An aspartate marks the site addressed here: the catalytic residue that gives the target, a bacterial aspartyl protease, its name. The binder is a 66-residue minibinder with three helices. Every structure and outcome below is computed rather than measured, with each mutation's effect inferred from how a model rates the predicted interface.

Target sequence: MGLTKLKITVSNPAKPHNRQVVDFLVDSGAVYSVVGQEVLGKLGIKPSSEKEFTLANGEFIKRQLGGAVYEYGGETGHAPVIFGEKGDSNLLGAVTLEALGMVLDPLQRKLLNLPMVLGGLAGRQT

Starting binder: NKIEKMVDAEAEEFKERLANGRLFPGESPETVLRQFRLFLKVKGVSKKDRDEAVRELERKVKEIMQ

The two are predicted to dock like this:
Amino acid sequence: MGLTKLKITVSNPAKPHNRQVVDFLVDSGAVYSVVGQEVLGKLGIKPSSEKEFTLANGEFIKRQLGGAVYEYGGETGHAPVIFGEKGDSNLLGAVTLEALGMVLDPLQRKLLNLPMVLGGLAGRQT
Amino acid sequence: NKIEKMVDAEAEEFKERLANGRLFPGESPETVLRQFRLFLKVKGVSKKDRDEAVRELERKVKEIMQ
């Protein structure tokens, strides 16, 4: 069984003519997207911060972060990007999915459009 | 039922990622649950049924992580 894969155009907000089509694995459990640092280097995206992440087993790792523009299906979203190290997959994370207005359907393994409701999902409290 | 199938599908994907070492930095159970709730809302699942399904998924995810 394979994971959901998408081709998404990634660009540098500071140099919008720098664009690359990236093959992503959709991972709705990841907060931020991951793109290989060689690809980000070609885009001219520079790290702006570093963040420590706690893995599921309790271990810590550090990764650099930058900012990227993502384009898919006529939608554009701005979101952080983690600089992927050698061996890392390119992953499309939850923040980027939401910035594009989308969510993963885990049963059908395809993206769905989110409702146009500001401030998160609308719902009645009972 | 269909909601139970949706919960099971998400739980199995999470289990597969964990078992095959494909969990990535910054992946969290909270994010899984939040994204699943978003998905259920898009599918038109009522708030009551969404809350129950997310609680069920949370139980499964915690069990898988132990």

Each step mutates the current lead, the best binder so far, which is initially the starting design.

## Step 1: F39→R

Binder F39, on helix 2, rests against target D105, P106 and L112. Arginine here is predicted to diminish binding sharply, and no reliable pose emerges. A flexible, charged side chain probably cannot replace a ring lying against proline and leucine, even with an aspartate nearby.

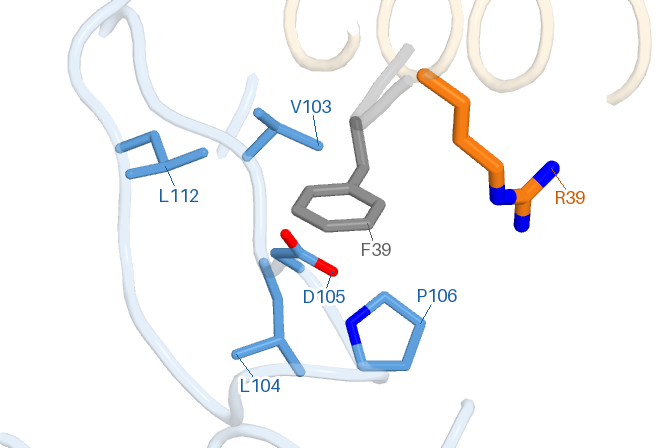
F39→R beside target D105, P106 and L112, with the old side chain gray, the new one orange and target residues blue. Only one of the repeated predictions is pictured each time, with dashes for its possible hydrogen bonds; the description keeps to bonds found in a majority of the models.

## Step 2: A9→W/Q35→T

On helix 1, A9 touches target P106 and L107; on helix 2, Q35 meets target S28 and A94 and hydrogen-bonds to E98. The modelled interaction gets much weaker, leaving the binder's placement uncertain. Crowding by tryptophan or threonine's shorter reach could be responsible.

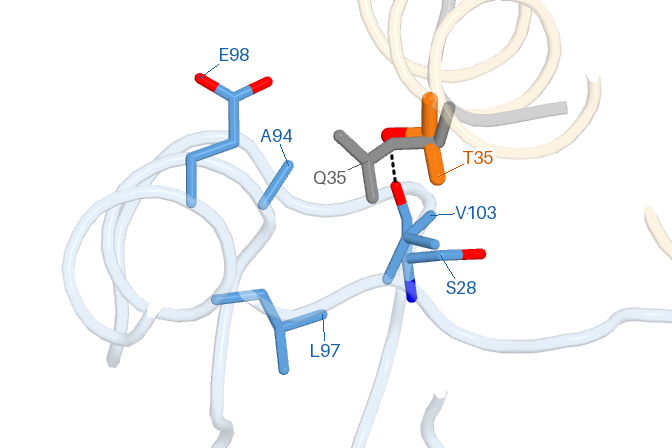
Q35→T near target S28, A94 and E98.

## Step 3: A9→E

This time only A9, beside target P106 and L107, changes. Predicted binding is greatly reduced. No dependable pose results, but pressing a carboxylate against these nonpolar residues is likely costly.

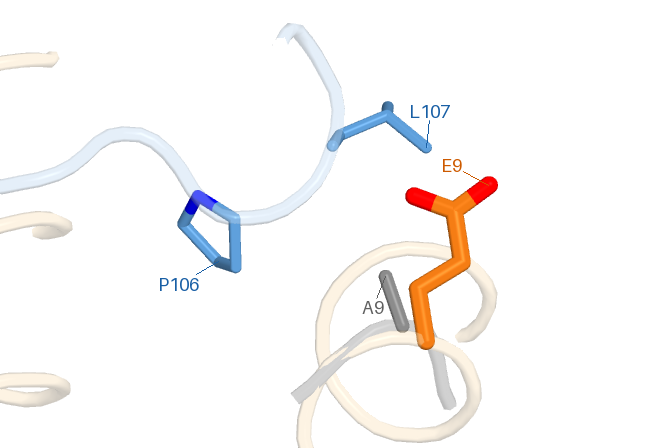
A9→E laid onto the earlier pose, beside target P106 and L107.

## Step 4: K47→T

Binder K47, on helix 3, has no consistent contact with the target. Predicted binding is essentially unchanged, and the mutation is not kept. Threonine also finds no lasting partner, which probably explains the indifference.

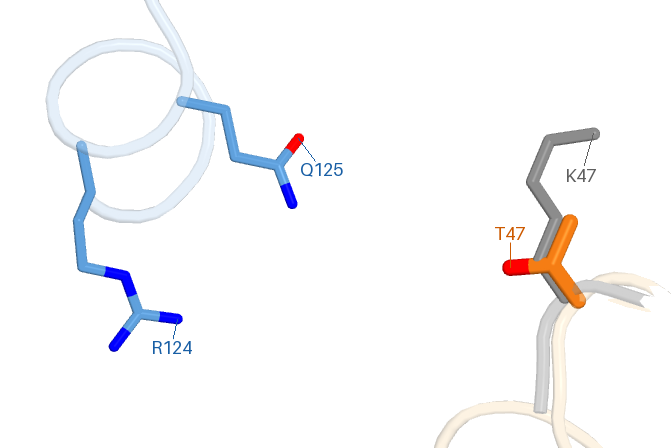
K47→T with target R124 and Q125.

## Step 5: Q35→L/F39→R

These mutations replace the glutamine bonded to target E98 and the ring lying against target P106. The variant is predicted to bind far more weakly and cannot be placed reliably. F39→R does comparable damage alone, so leucine's effect is unknown.

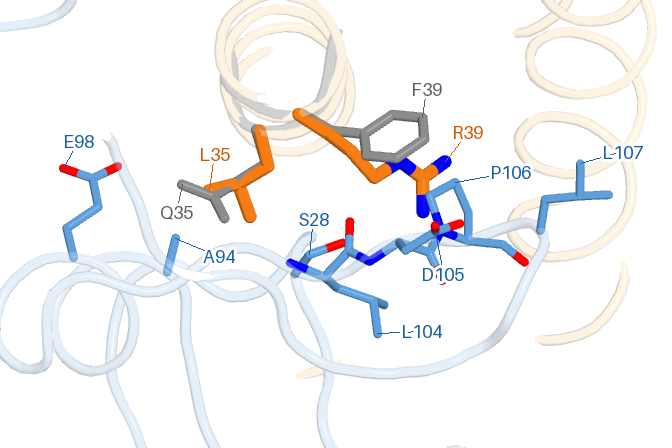
Q35→L/F39→R laid onto the earlier pose, near target A94, E98, D105 and P106.

## Step 6: Q35→H

Binder Q35, the hydrogen-bond partner of target E98, now changes alone. The modelled interaction gets weaker, with no trustworthy pose. Histidine is polar too, but its rigid ring may not reproduce glutamine's reach and bonding geometry.

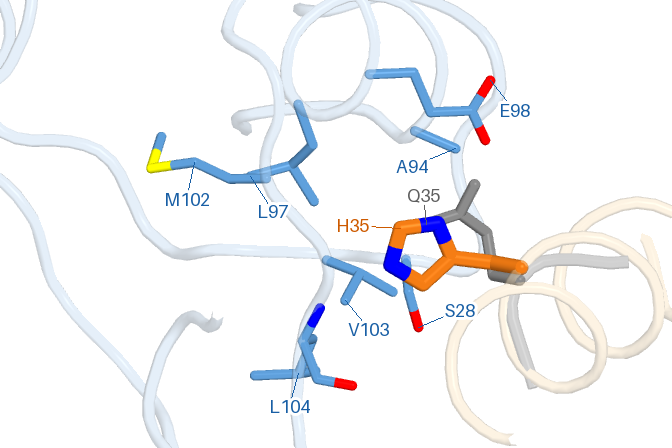
Q35→H among target S28, A94, L97 and E98.

## Step 7: R17→M/R22→F

R17, on binder helix 1, forms a salt bridge with the target's catalytic D27, while R22, in the following loop, grazes target L3. Together the mutations are predicted to diminish binding severely, and the pose becomes uncertain. Losing the salt bridge is a plausible cause, though neither mutation is tested alone.

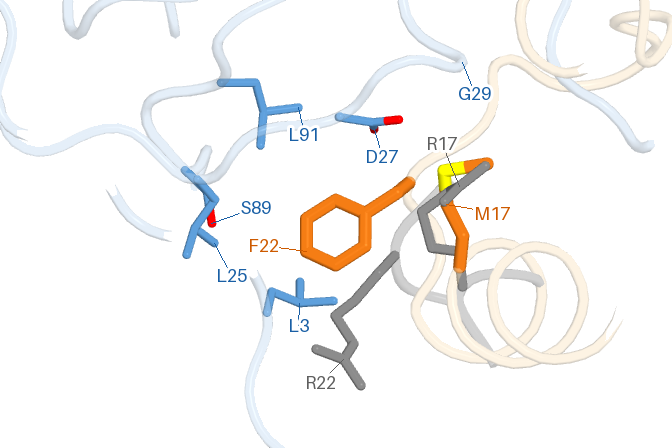
R17→M/R22→F laid onto the earlier pose, near target L3, L25 and D27.

## Step 8: L23→K

L23 sits in the binder's loop without a stable target partner. Lysine is predicted to boost binding, and this variant replaces the starting design as the current lead. K23 makes a backbone hydrogen bond with target S89; elsewhere, binder E16 bonds to the backbone of target G2, and binder F24 reaches target F53. Lysine may suit these polar surroundings better, helping the loop settle.

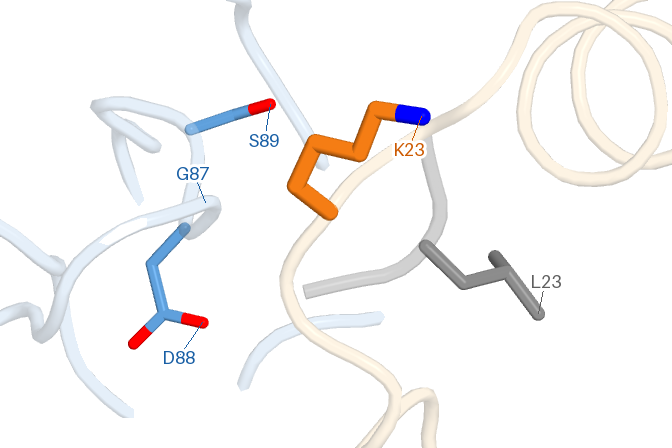
L23→K near target G87, D88 and S89, with the old binder laid onto the new pose.

## Step 9: P25→I

In the current lead, loop residue P25 lies against target L55 and I61. The modelled interaction stays about as strong, so proline remains. Isoleucine keeps both contacts and adds target V34, but binder F24 loses target V34, F53 and I82. The gains and losses may cancel.

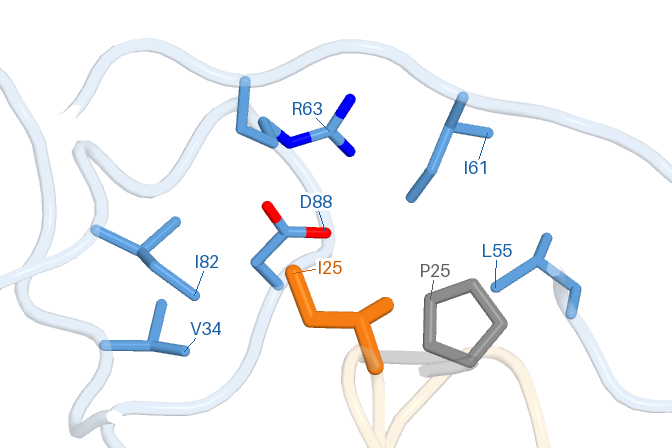
P25→I beside target V34, L55 and I61.

## Step 10: E13→K/F39→L

E13, on helix 1, hydrogen-bonds to target T4, and binder F39 covers target D105, P106 and L112. Predicted binding is strongly reduced. K13 now bonds to target S28 and touches L104, while L39 meets target V103 and D105 but misses P106 and L112. Lost aromatic packing would fit step 1, although the charge reversal may also contribute.

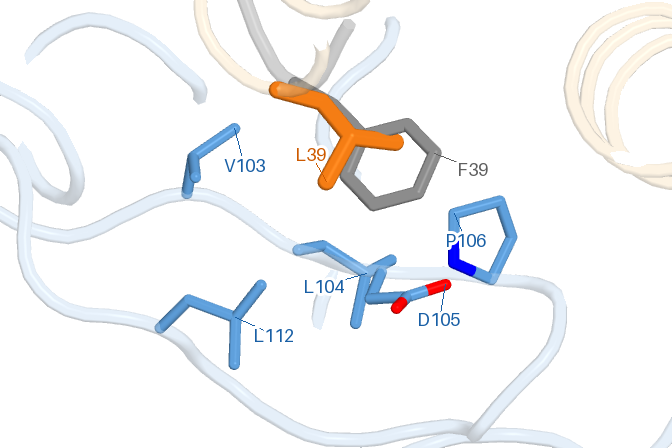
F39→L with target V103, D105, P106 and L112.

## Step 11: A9→L/K43→I

A9 contacts target P106 and L107, whereas K43, on helix 2, only brushes target D105 and L112. The pair leaves predicted binding about the same and is not carried forward. The pose shifts, with L9 keeping both contacts and adding target M1, and I43 skimming target L112. Position 9 apparently accommodates a somewhat larger nonpolar group.

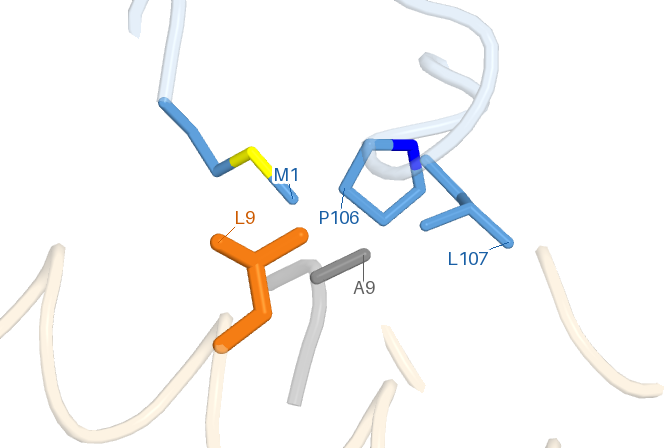
A9→L beside target M1, P106 and L107.

## Step 12: R17→T/L38→Y

Binder R17 touches target L3 and pairs with D27; L38, on helix 2, nestles against target V103 and L114. The modelled interaction gets far weaker, and no convincing pose remains. Threonine cannot form the salt bridge, and tyrosine may crowd the nonpolar patch; either could explain the loss.

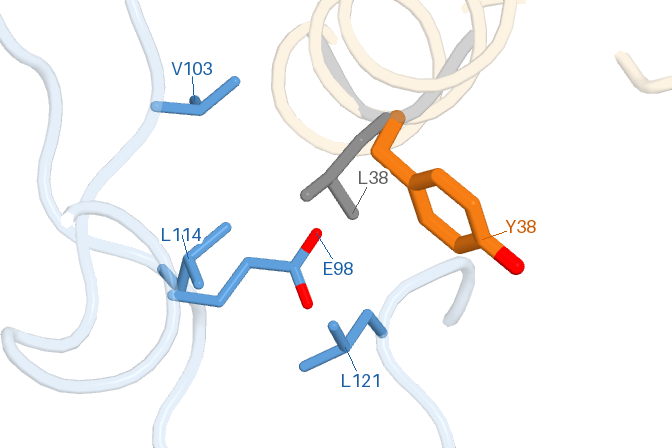
L38→Y laid onto the earlier pose, near target E98, V103 and L114.

## Step 13: Q35→F

Binder Q35 still sits against target S28 and A94, bonded to E98. With phenylalanine, the design is predicted to bind much more weakly. The ring touches all three, plus target L97 and V103, but cannot make the hydrogen bond. As with histidine, this suggests that a well-placed amide matters here, and broader contact does not replace it.

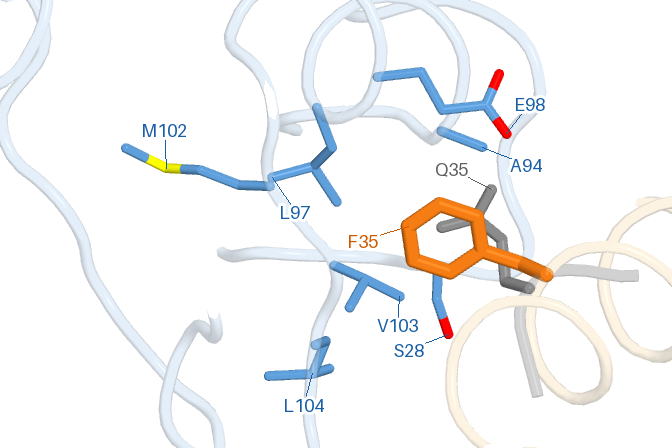
Q35→F among target S28, A94, L97, E98 and V103.

## Step 14: M6→Y/E13→S

On helix 1, M6 only skims target P106 and L107, and E13 bonds to target T4. Predicted binding is improved, and both mutations join the current lead. Y6 rests against target L107, while S13 gives up the T4 bond and lightly contacts target L3. Binder F24 also trades target V34, F53 and I82 for L3. Firmer packing by tyrosine or a smaller, neutral residue at 13 may help, but their contributions cannot be separated.

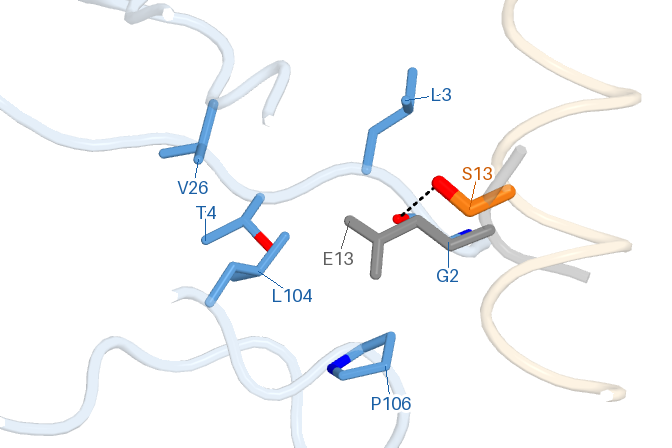
E13→S near target G2, L3 and T4.

## Step 15: E16→M/E27→M

E16, on helix 1, touches target M1 and bonds to the backbone of G2. Binder loop residue E27 contacts target G29, close to the like-charged target D27. This pair is predicted to diminish binding. M16 retains the M1 contact without the hydrogen bond, M27 scarcely reaches G29, and binder K23 loses its bond to target S89. These losses may outweigh any relief of charge repulsion.

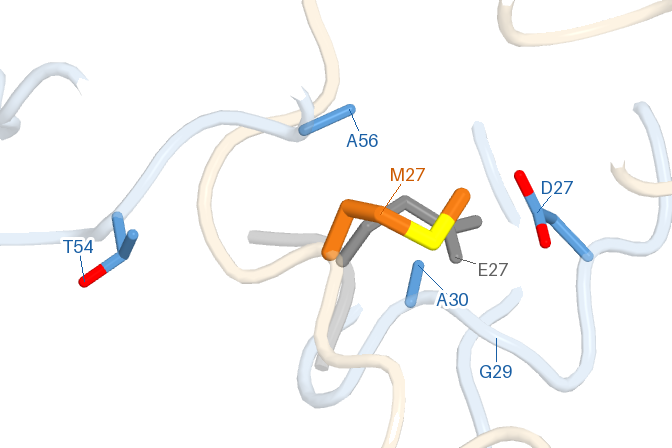
E27→M beside target D27 and G29.

## Step 16: F24→L/S28→N

In the binder's loop, F24 now contacts target L3, L25, D27 and L91, and binder S28 shares a backbone-to-backbone hydrogen bond with target G29. The variant is predicted to bind more tightly and becomes the current lead. L24 keeps only the L91 contact, and N28 preserves the backbone bond. Binder R17 gains target L25, and binder K23 pairs its backbone with target G87, though it also nears the like-charged target R63. A smaller residue at 24 may let its neighbours seat better, but neither mutation is isolated.

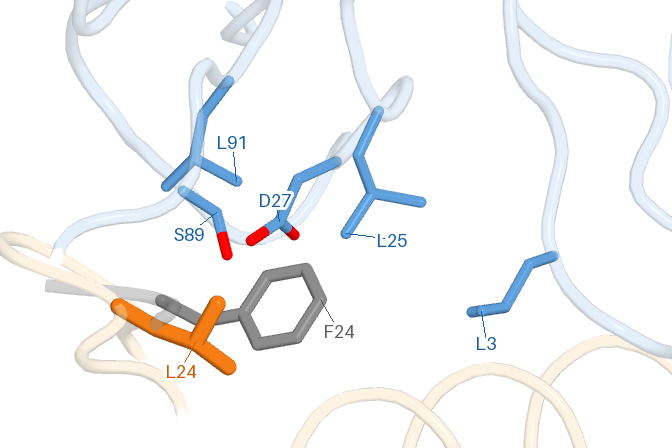
F24→L among target L3, L25, D27 and L91.

## The resulting design

The best design overall comes from step 16 and carries M6→Y/E13→S/L23→K/F24→L/S28→N. It is predicted to bind far more tightly than the starting design, with a confidently modelled interface.

Final binder: NKIEKYVDAEAESFKERLANGRKLPGENPETVLRQFRLFLKVKGVSKKDRDEAVRELERKVKEIMQ

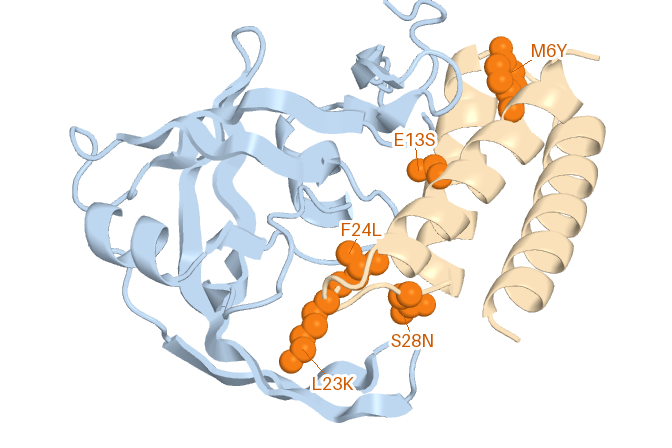
The whole final complex, with the target pale blue, the binder pale orange and side chains that differ from the start as orange spheres.

## What this target wants

On binder helix 2, the predictions favor phenylalanine at 39 against target P106 and L112, and glutamine at 35 bonded to target E98. Single mutations support both preferences. Nearby, the binder's aliphatic L38 and V42 cover the patch around target V103.

On helix 1, they favor a small or moderate nonpolar residue at 9, and tyrosine at 6 together with serine at 13. Arginine at 17 pairs with target D27, and glutamate at 16 bonds to the target's N-terminal backbone, although the evidence for both comes from paired mutations.

In the loop, they favor lysine at 23, which in the final model makes backbone bonds with target G87 and S89 and a salt bridge with target E59. Leucine at 24 with asparagine at 28 is preferred, and either proline or isoleucine serves at 25.

The predictions argue against glutamate at 9, rings at 35, arginine at 39, and combinations that remove the polar contacts of binder E16 or R17. They reward side chains that match the local chemistry more reliably than side chains that simply touch more of the target.